The target is a KaiB domain-containing protein from Pseudomonadota.

Target sequence: MPLLILFVTGNAPRTQRARANLAKMLEQIGRGDLGPHEIDLLKQPQEGLTYSVFATPSLLKTDDGGGGSLLYGDLSDSDRLHRFLADLAMT

Starting minibinder sequence: MSEKEKIEKIRKFMIDFVEAALKKLKKEKTKESDEAEKKLENILKALKSGKPSKEELLKLVYFLTDEDFDDELRKRLKEIYKLFAS

This is the structural model for those sequences.
Amino acid sequence: MPLLILFVTGNAPRTQRARANLAKMLEQIGRGDLGPHEIDLLKQPQEGLTYSVFATPSLLKTDDGGGGSLLYGDLSDSDRLHRFLADLAMT
Amino acid sequence: MSEKEKIEKIRKFMIDFVEAALKKLKKEKTKESDEAEKKLENILKALKSGKPSKEELLKLVYFLTDEDFDDELRKRLKEIYKLFAS
């Protein structure tokens, strides 16, 4: 199961911003090696129900317990995104 | 409630939502609101034509959630989404 999943609807402006912000933050924390898996809910809408994703874009960080943490939006709040990804920093 | 009745309830709520959203957007008259208006008009046509499947309706919900609606409309859209999960 991928560590990071970005749920999107096509290539909308908010999705484009989320991709850019995520890539920038991953580089900043030393994890530019992580390539998040993308799920396009226009192609696979049932995955949105499976992961309880109401809105896109949304970033899922999976955990060992079979669940995960979800961060909604274009990821423009850098402090919030940094805190969300902090446990992924170089281990 | 039968699956068919649930789908029909969802479709009607989505129509009401899109119509309310269009009313608000037509008052704004910006480039961004023009593009959102066209998107919503196409969605409204899809909702009113034929009988969209549950999967098609869910795709439309996700297409709608990518718009930056005000808090009132966003809450209404979340209530519609909850119908898919119930």
């Amino acid at each position: 199961m991928p560590l990071l999943i970005l749920f999107v609807t096509g290539n909308a402006p908010r999705t484009q911003r989320a991709r850019a912000n995520l890539a920038k933050m991953l580089e900043q924390i030393g994890r530019g090696d992580l390539g998040p898996h993308e799920i396009d809910l226009l192609k696979q809408p049932q995955e949105g129900l499976t992961y309880s994703v109401f809105a896109t874009p949304s970033l899922l960080k999976t955990d060992d317990g079979g669940g995960g943490s979800l961060l909604y939006g274009d990821l423009s709040d850098s402090d919030r995104l940094h805190r969300f990804l902090a446990d992924l920093a170089m281990t | 409630m039968s699956e068919k009745e649930k789908i029909e309830k969802i479709r009607k709520f989505m129509i009401d939502f899109v119509e309310a959203a269009l009313k608000k957007l037509k008052k704004e008259k910006t480039k961004e609101s023009d593009e959102a208006e066209k998107k919503l008009e196409n969605i409204l046509k899809a909702l009113k034509s034929g009988k969209p499947s549950k999967e098609e309706l869910l795709k439309l919900v996700y297409f709608l959630t990518d718009e930056d609606f005000d808090d009132e409309l966003r809450k209404r859209l979340k209530e519609i989404y909850k119908l898919f999960a119930s």

Every structure here, and every gain, loss or lack of change, is a computed estimate rather than a measurement.

Q: What is the verdict on p.Ile7Val/p.Asp66Ser in the binder?

A: Predicted to be neutral. Position 7, in helix 1, makes no lasting contact with the target as either residue. In a binder loop, Asp66 grazes target Thr9, Ala12, Arg14, Thr15, Thr56 and Pro57, while the shorter serine only brushes Arg14. There seems to be little grip to lose, and the starting design remains the running best.

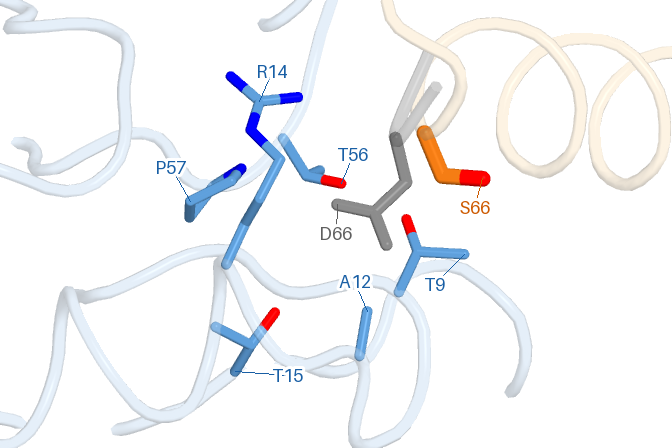
Binder mutation p.Asp66Ser, with the old side chain in gray, the new one in orange, and target Thr9, Ala12, Arg14, Thr15, Thr56 and Pro57 in blue. The close-ups each come from a single predicted structure, whose polar contacts are dashed; the discussion ignores those that don't recur across predictions.

Q: Would p.Asp66Tyr/p.Phe84Tyr make the binder better?

A: Probably not; it looks far worse. The variant cannot be placed reliably on the target, so its contacts are unknown. A ring at position 66 may crowd the loop, or the added hydroxyl may disturb helix 4 where Phe84 rests against target Leu49.

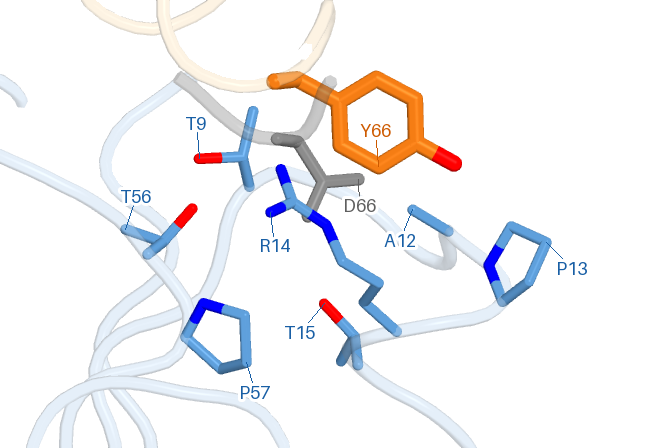
Binder mutation p.Asp66Tyr, with target Thr9, Ala12, Pro13, Arg14 and Thr15.

Q: Judge the p.Asp66Ser variant: does binding to the target drop?

A: No, it is predicted to hold steady. Serine trades the aspartate's glancing contacts for light touches on target Thr9 and Arg14. Tested alone, the swap suggests that the negative charge contributes little in this design.

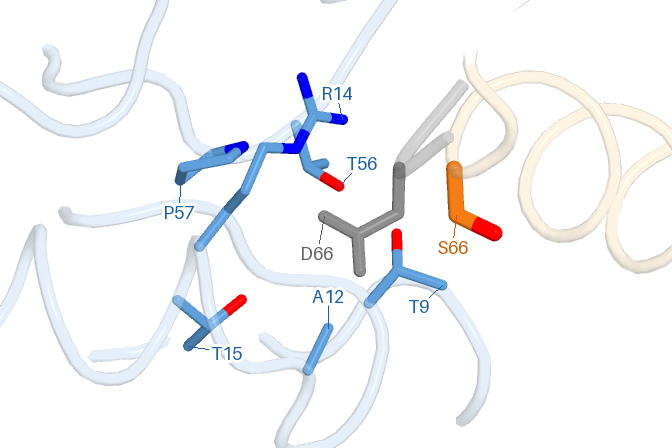
Binder mutation p.Asp66Ser, with target Thr9, Arg14, Thr15 and Thr56.

Q: Tighter or looser binding after p.Thr65Tyr/p.Lys78Val?

A: Much looser, by prediction, with no dependable bound arrangement. In the running best, Thr65 on helix 3 lies against target Phe54 and Ala55 and hydrogen-bonds to the backbone of target Thr56, while binder Lys78 also leans on Phe54. Tyrosine may be too large for the threonine's niche, and valine too short to replace the lysine's long carbon chain.

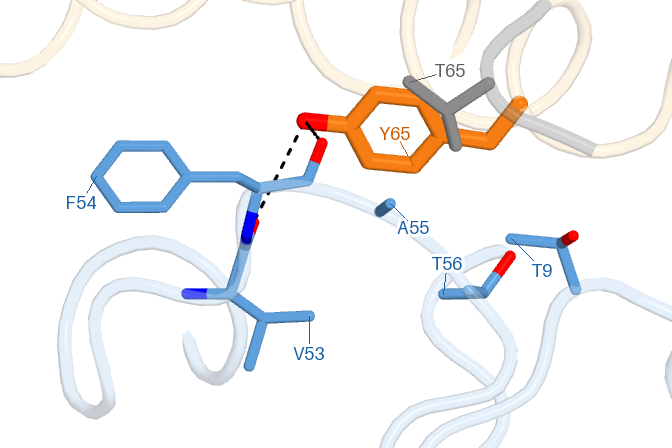
Binder mutation p.Thr65Tyr, with target Thr9, Val53, Phe54, Ala55 and Thr56.

Q: What is the verdict on p.Asp66Ser/p.Asp71Glu?

A: Neutral, as modelled. Ser66 settles against target Thr9 this time, with no evident benefit over the aspartate's loose touches. Position 71, in helix 4, keeps its charge and still has no steady partner on the target.

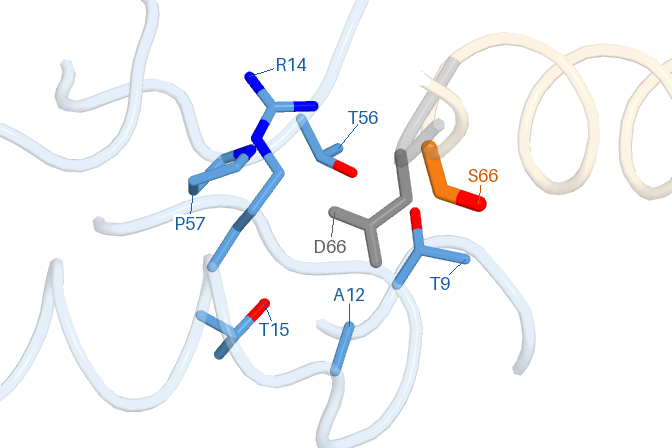
Binder mutation p.Asp66Ser, with target Thr9, Ala12, Arg14 and Thr15.

Q: Would p.Thr65Phe/p.Asp66Trp make the binder better?

A: Probably not; the prediction is far worse, and no trustworthy complex emerges. Large aromatic rings replace neighboring small polar residues, and phenylalanine cannot supply Thr65's hydrogen bond to the backbone of target Thr56. Crowding is a plausible cause, though neither mutation is tested alone.

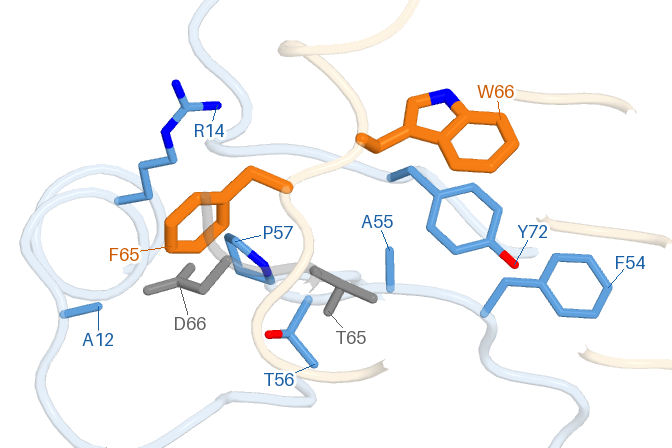
Binder mutations p.Thr65Phe/p.Asp66Trp, with target Ala12, Arg14, Phe54, Ala55 and Thr56.

Q: Judge the p.Tyr62Phe variant: does binding to the target drop?

A: Yes, predicted binding drops. Tyr62, on helix 3, nestles among target Leu41, Gly48, Val53 and Phe54 and hydrogen-bonds to the Val53 backbone. Phenylalanine keeps Leu41 and Gly48 and picks up target Pro45, but lets go of Val53 and Phe54. Binder Thr65 and Leu77 also slip off Phe54, and Thr65's backbone loses its bond to target Arg14. Only a hydroxyl has been removed, so it probably anchors the ring and helps seat the surrounding interface.

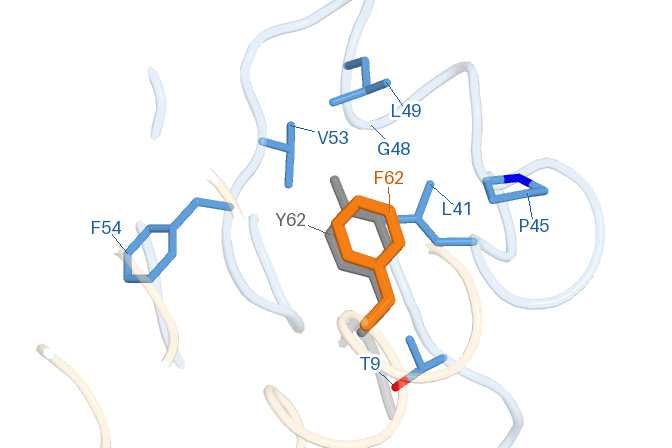
Binder mutation p.Tyr62Phe, with target Leu41, Pro45, Gly48, Val53 and Phe54.

Q: Tighter or looser binding after p.Glu55Pro/p.Leu58Glu?

A: Much looser is the expectation, and the binder's placement becomes uncertain. Both original helix 3 residues rest on target Pro45, and Leu58 also covers target Leu49. Glutamate at 58 would put a charge against that greasy patch, while proline could disturb the helix. Either might account for the loss.

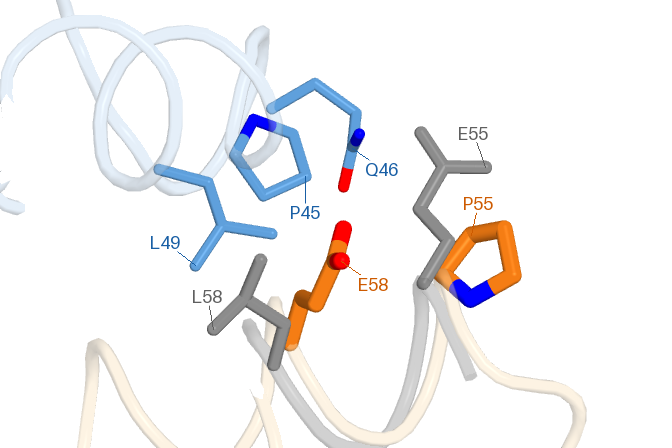
Binder mutations p.Glu55Pro/p.Leu58Glu laid onto the earlier design's pose, with target Pro45, Gln46 and Leu49.

Q: What is the verdict on p.Arg74Met/p.Lys75Arg?

A: Predicted to be beneficial, and the pair is carried forward as the running best. On helix 4, Arg74 only skims target Phe54, whereas Met74 presses against it. A flexible, nonpolar side chain suits an aromatic ring, and position 75 has no steady target contact before or after, so methionine is the likelier contributor, although no variant isolates it.

Elsewhere, binder Asp66 gains hydrogen bonds to target Thr9 and Thr15, binder Asp68 moves against target Arg14, and binder Phe84 leaves target Leu49.

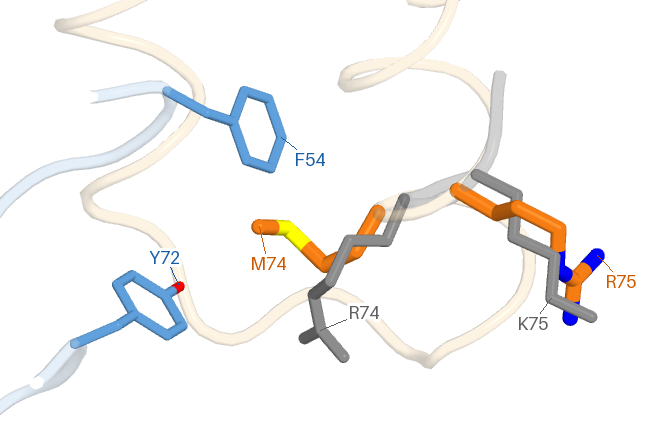
Binder mutations p.Arg74Met/p.Lys75Arg, with target Phe54 and Tyr72.

Q: Would p.Glu67Val/p.Leu77Phe make the binder better?

A: Probably not; it looks far worse. Valine gives up the loop glutamate's faint contact with target Arg14, and Phe77 on helix 4 meets target Phe54, as leucine does. Binder Tyr62 and Thr65 find new contacts with target Thr9 and Thr56 respectively, but binder Lys59 leaves target Leu42, Thr65 leaves Phe54, and Asp66 loses its hydrogen bond to target Thr15. The larger ring or the altered loop may be nudging the binder out of position.

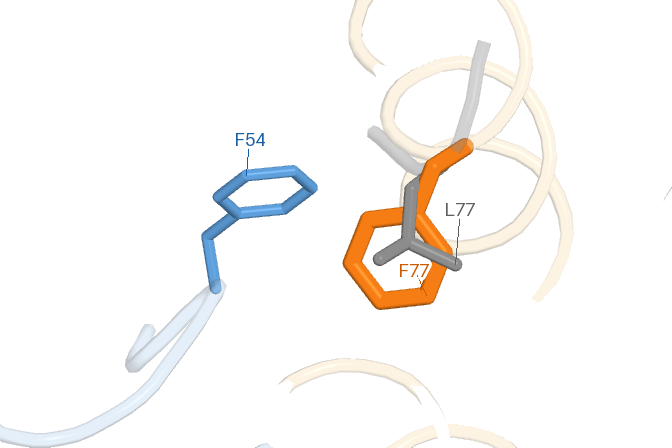
Binder mutation p.Leu77Phe, with target Phe54.

Q: Judge the p.Val61Phe variant: does binding to the target drop?

A: No, predicted binding climbs sharply, and this mutation joins the running best. Val61, on helix 3, has no lasting target contact, but phenylalanine reaches target Phe54, probably filling space beside the ring that valine leaves empty.

Binder Tyr62 now hydrogen-bonds to the backbone of target Gly48 and rests on target Val53 while leaving Pro45, and binder Asp66 forms a salt bridge with target Arg14. The gains apparently outweigh binder Thr65 losing its contact with Phe54 and its backbone bond to Arg14.

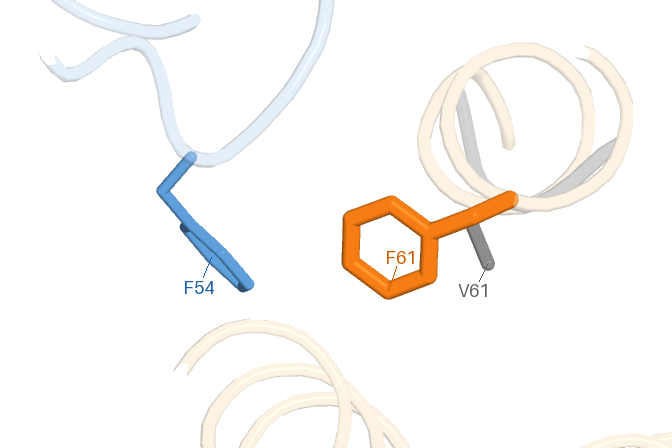
Binder mutation p.Val61Phe, with target Phe54.

Q: Tighter or looser binding after p.Asp66Ser/p.Asp68Glu?

A: Looser, as computed. By now Asp66 hydrogen-bonds to target Thr9 and Thr15, pairs with target Arg14 and lies against target Thr56; serine manages only passing touches. Glu68 preserves the aspartate's salt bridge to Arg14 and adds target Arg17, but binder Tyr62 loses contacts with target Val53, Phe54 and Thr56. The serine that is harmless in the starting design probably costs something here because Asp66 has become engaged.

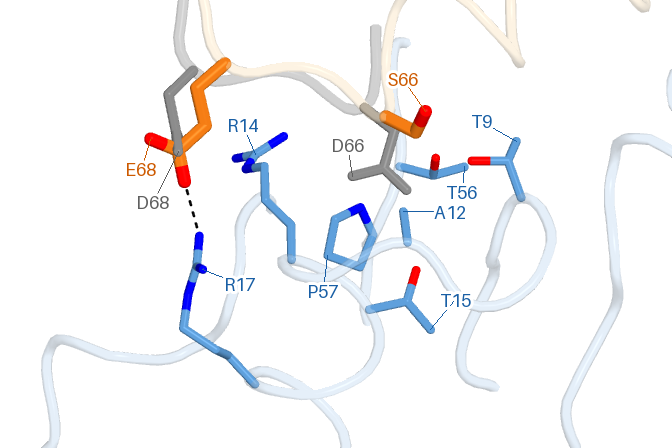
Binder mutations p.Asp66Ser/p.Asp68Glu, with target Thr9, Arg14, Thr15, Arg17 and Thr56.

Q: What is the verdict on p.Asp16Ser/p.Ser53Thr?

A: Neutral in the prediction, so the running best stays. Neither binder position, 16 in helix 1 or 53 in a loop, holds onto the target before or after. Binder Met74 gains contact with target Tyr72 while binder Tyr62 loses target Phe54, shifts with no obvious link to these mutations.

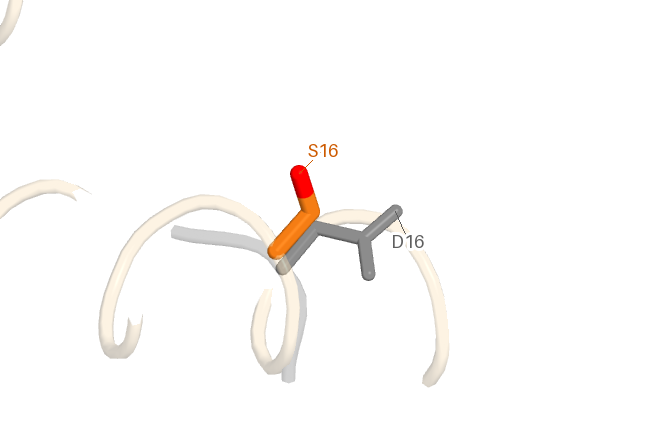
Binder mutation p.Asp16Ser, with no target residue close enough to draw.

Q: Would p.Ser49Glu make the binder better?

A: Probably not; it looks unchanged. This binder loop position engages the target with neither serine nor glutamate, so the new charge presumably has nothing there to pair with.

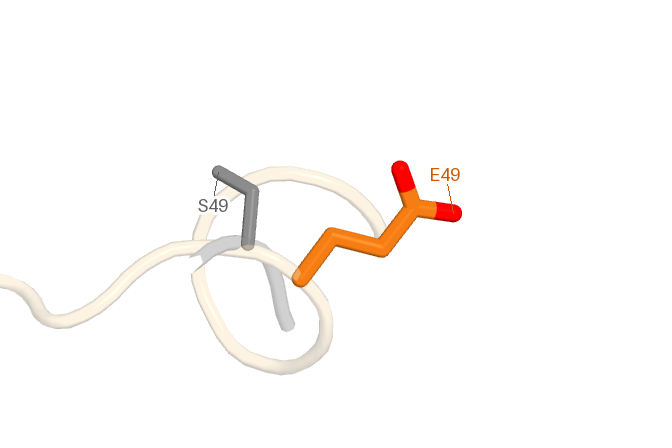
Binder mutation p.Ser49Glu, with no target residue near enough to appear.

Q: Judge the p.Glu55Ala variant: does binding to the target drop?

A: No, it is expected to hold steady. Glu55 on helix 3 sits against target Pro45, which alanine only just reaches. That contact appears dispensable, suggesting that the setback with p.Glu55Pro/p.Leu58Glu comes from introducing proline or replacing Leu58, rather than from losing Glu55.

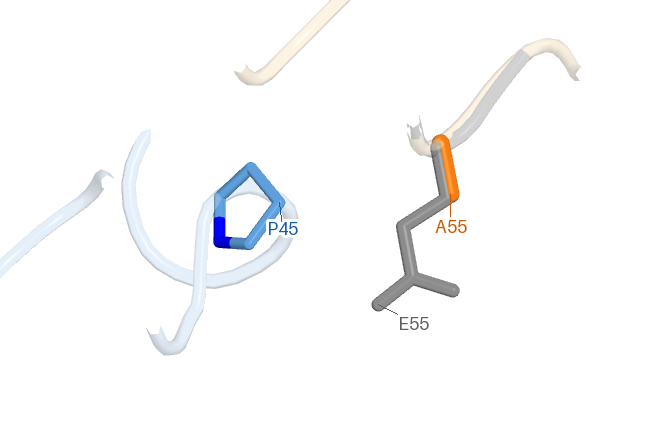
Binder mutation p.Glu55Ala, with target Pro45.

Q: Tighter or looser binding after p.Asp66Tyr/p.Asp68Gln?

A: Far looser, as modelled. Tyr66 leans on target Ala12 but forfeits the hydrogen bonds to target Thr9 and Thr15 and the salt bridge to target Arg14. Uncharged Gln68 merely brushes that arginine, and the backbone of binder Tyr62 loses its bond to target Thr56. Stripping both acids from the loop probably explains much of the loss, and tyrosine's bulk may add to it.

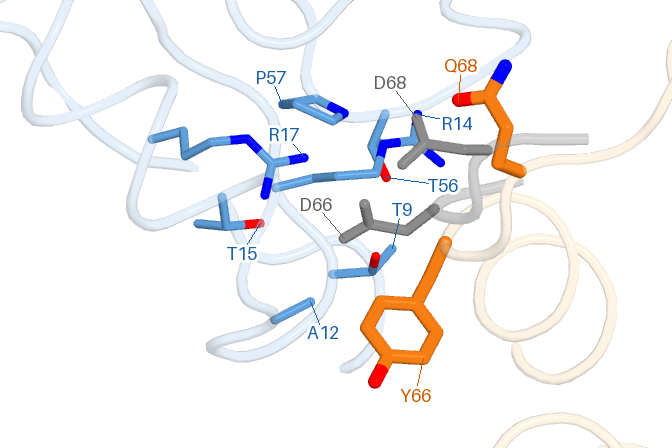
Binder mutations p.Asp66Tyr/p.Asp68Gln, with target Thr9, Ala12, Arg14, Thr15 and Arg17.

Q: What is the verdict on p.Ala20Leu/p.Asp66Ser?

A: Predicted to be detrimental. Position 20, in helix 1, has no steady target contact either way. Ser66 hydrogen-bonds to target Arg14 through its backbone, but the aspartate's side-chain network is gone, and binder Tyr62 loses contacts with target Gly48, Phe54 and Thr56. The resemblance to p.Asp66Ser/p.Asp68Glu points toward the shared serine, though an effect of Leu20 cannot be excluded.

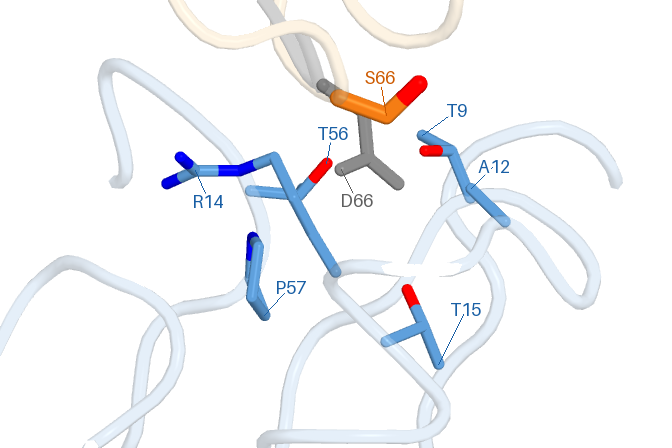
Binder mutation p.Asp66Ser, with target Thr9, Arg14, Thr15, Thr56 and Pro57.

The best design overall carries p.Val61Phe/p.Arg74Met/p.Lys75Arg. It is predicted to be far better than the start, with a confidently modelled interface.

Final sequence: MSEKEKIEKIRKFMIDFVEAALKKLKKEKTKESDEAEKKLENILKALKSGKPSKEELLKLFYFLTDEDFDDELMRRLKEIYKLFAS

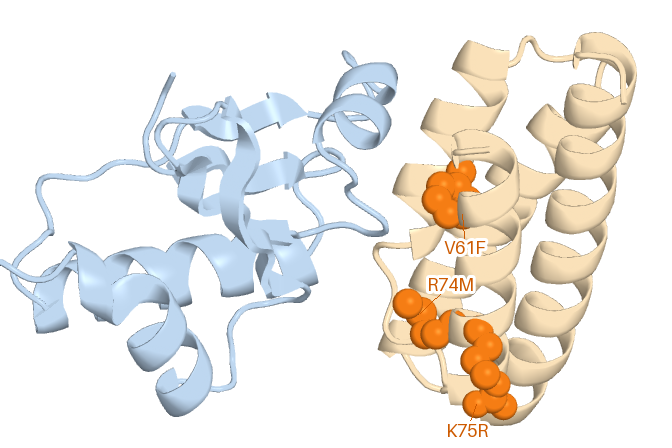
The whole final complex, with the target in pale blue, the binder in pale orange, and the side chains that differ from the start as orange spheres.

So what does this target want? The predictions favor a snug, nonpolar surround for target Phe54, built from binder Phe61, Tyr62, Met74, Leu77, Lys78 and Tyr81. The clearest evidence is for an aromatic ring at 61 and for tyrosine at 62, whose hydroxyl reaches the target's backbone. Paired mutations also support methionine at 74, a small hydrogen-bonding threonine at 65, and a hydrophobic Leu58 over target Pro45 and Leu49.

Beside that patch, the predictions favor an acidic binder loop, with Asp66 facing target Thr9, Arg14 and Thr15, and Asp68 also pairing with Arg14. Changes confined to positions away from the interface make little difference. The things to avoid appear to be bulky rings at binder positions 65 and 66 and possibly 77, charge at 58 or proline at 55, removing the Tyr62 hydroxyl, and giving up Asp66 once its polar network has formed.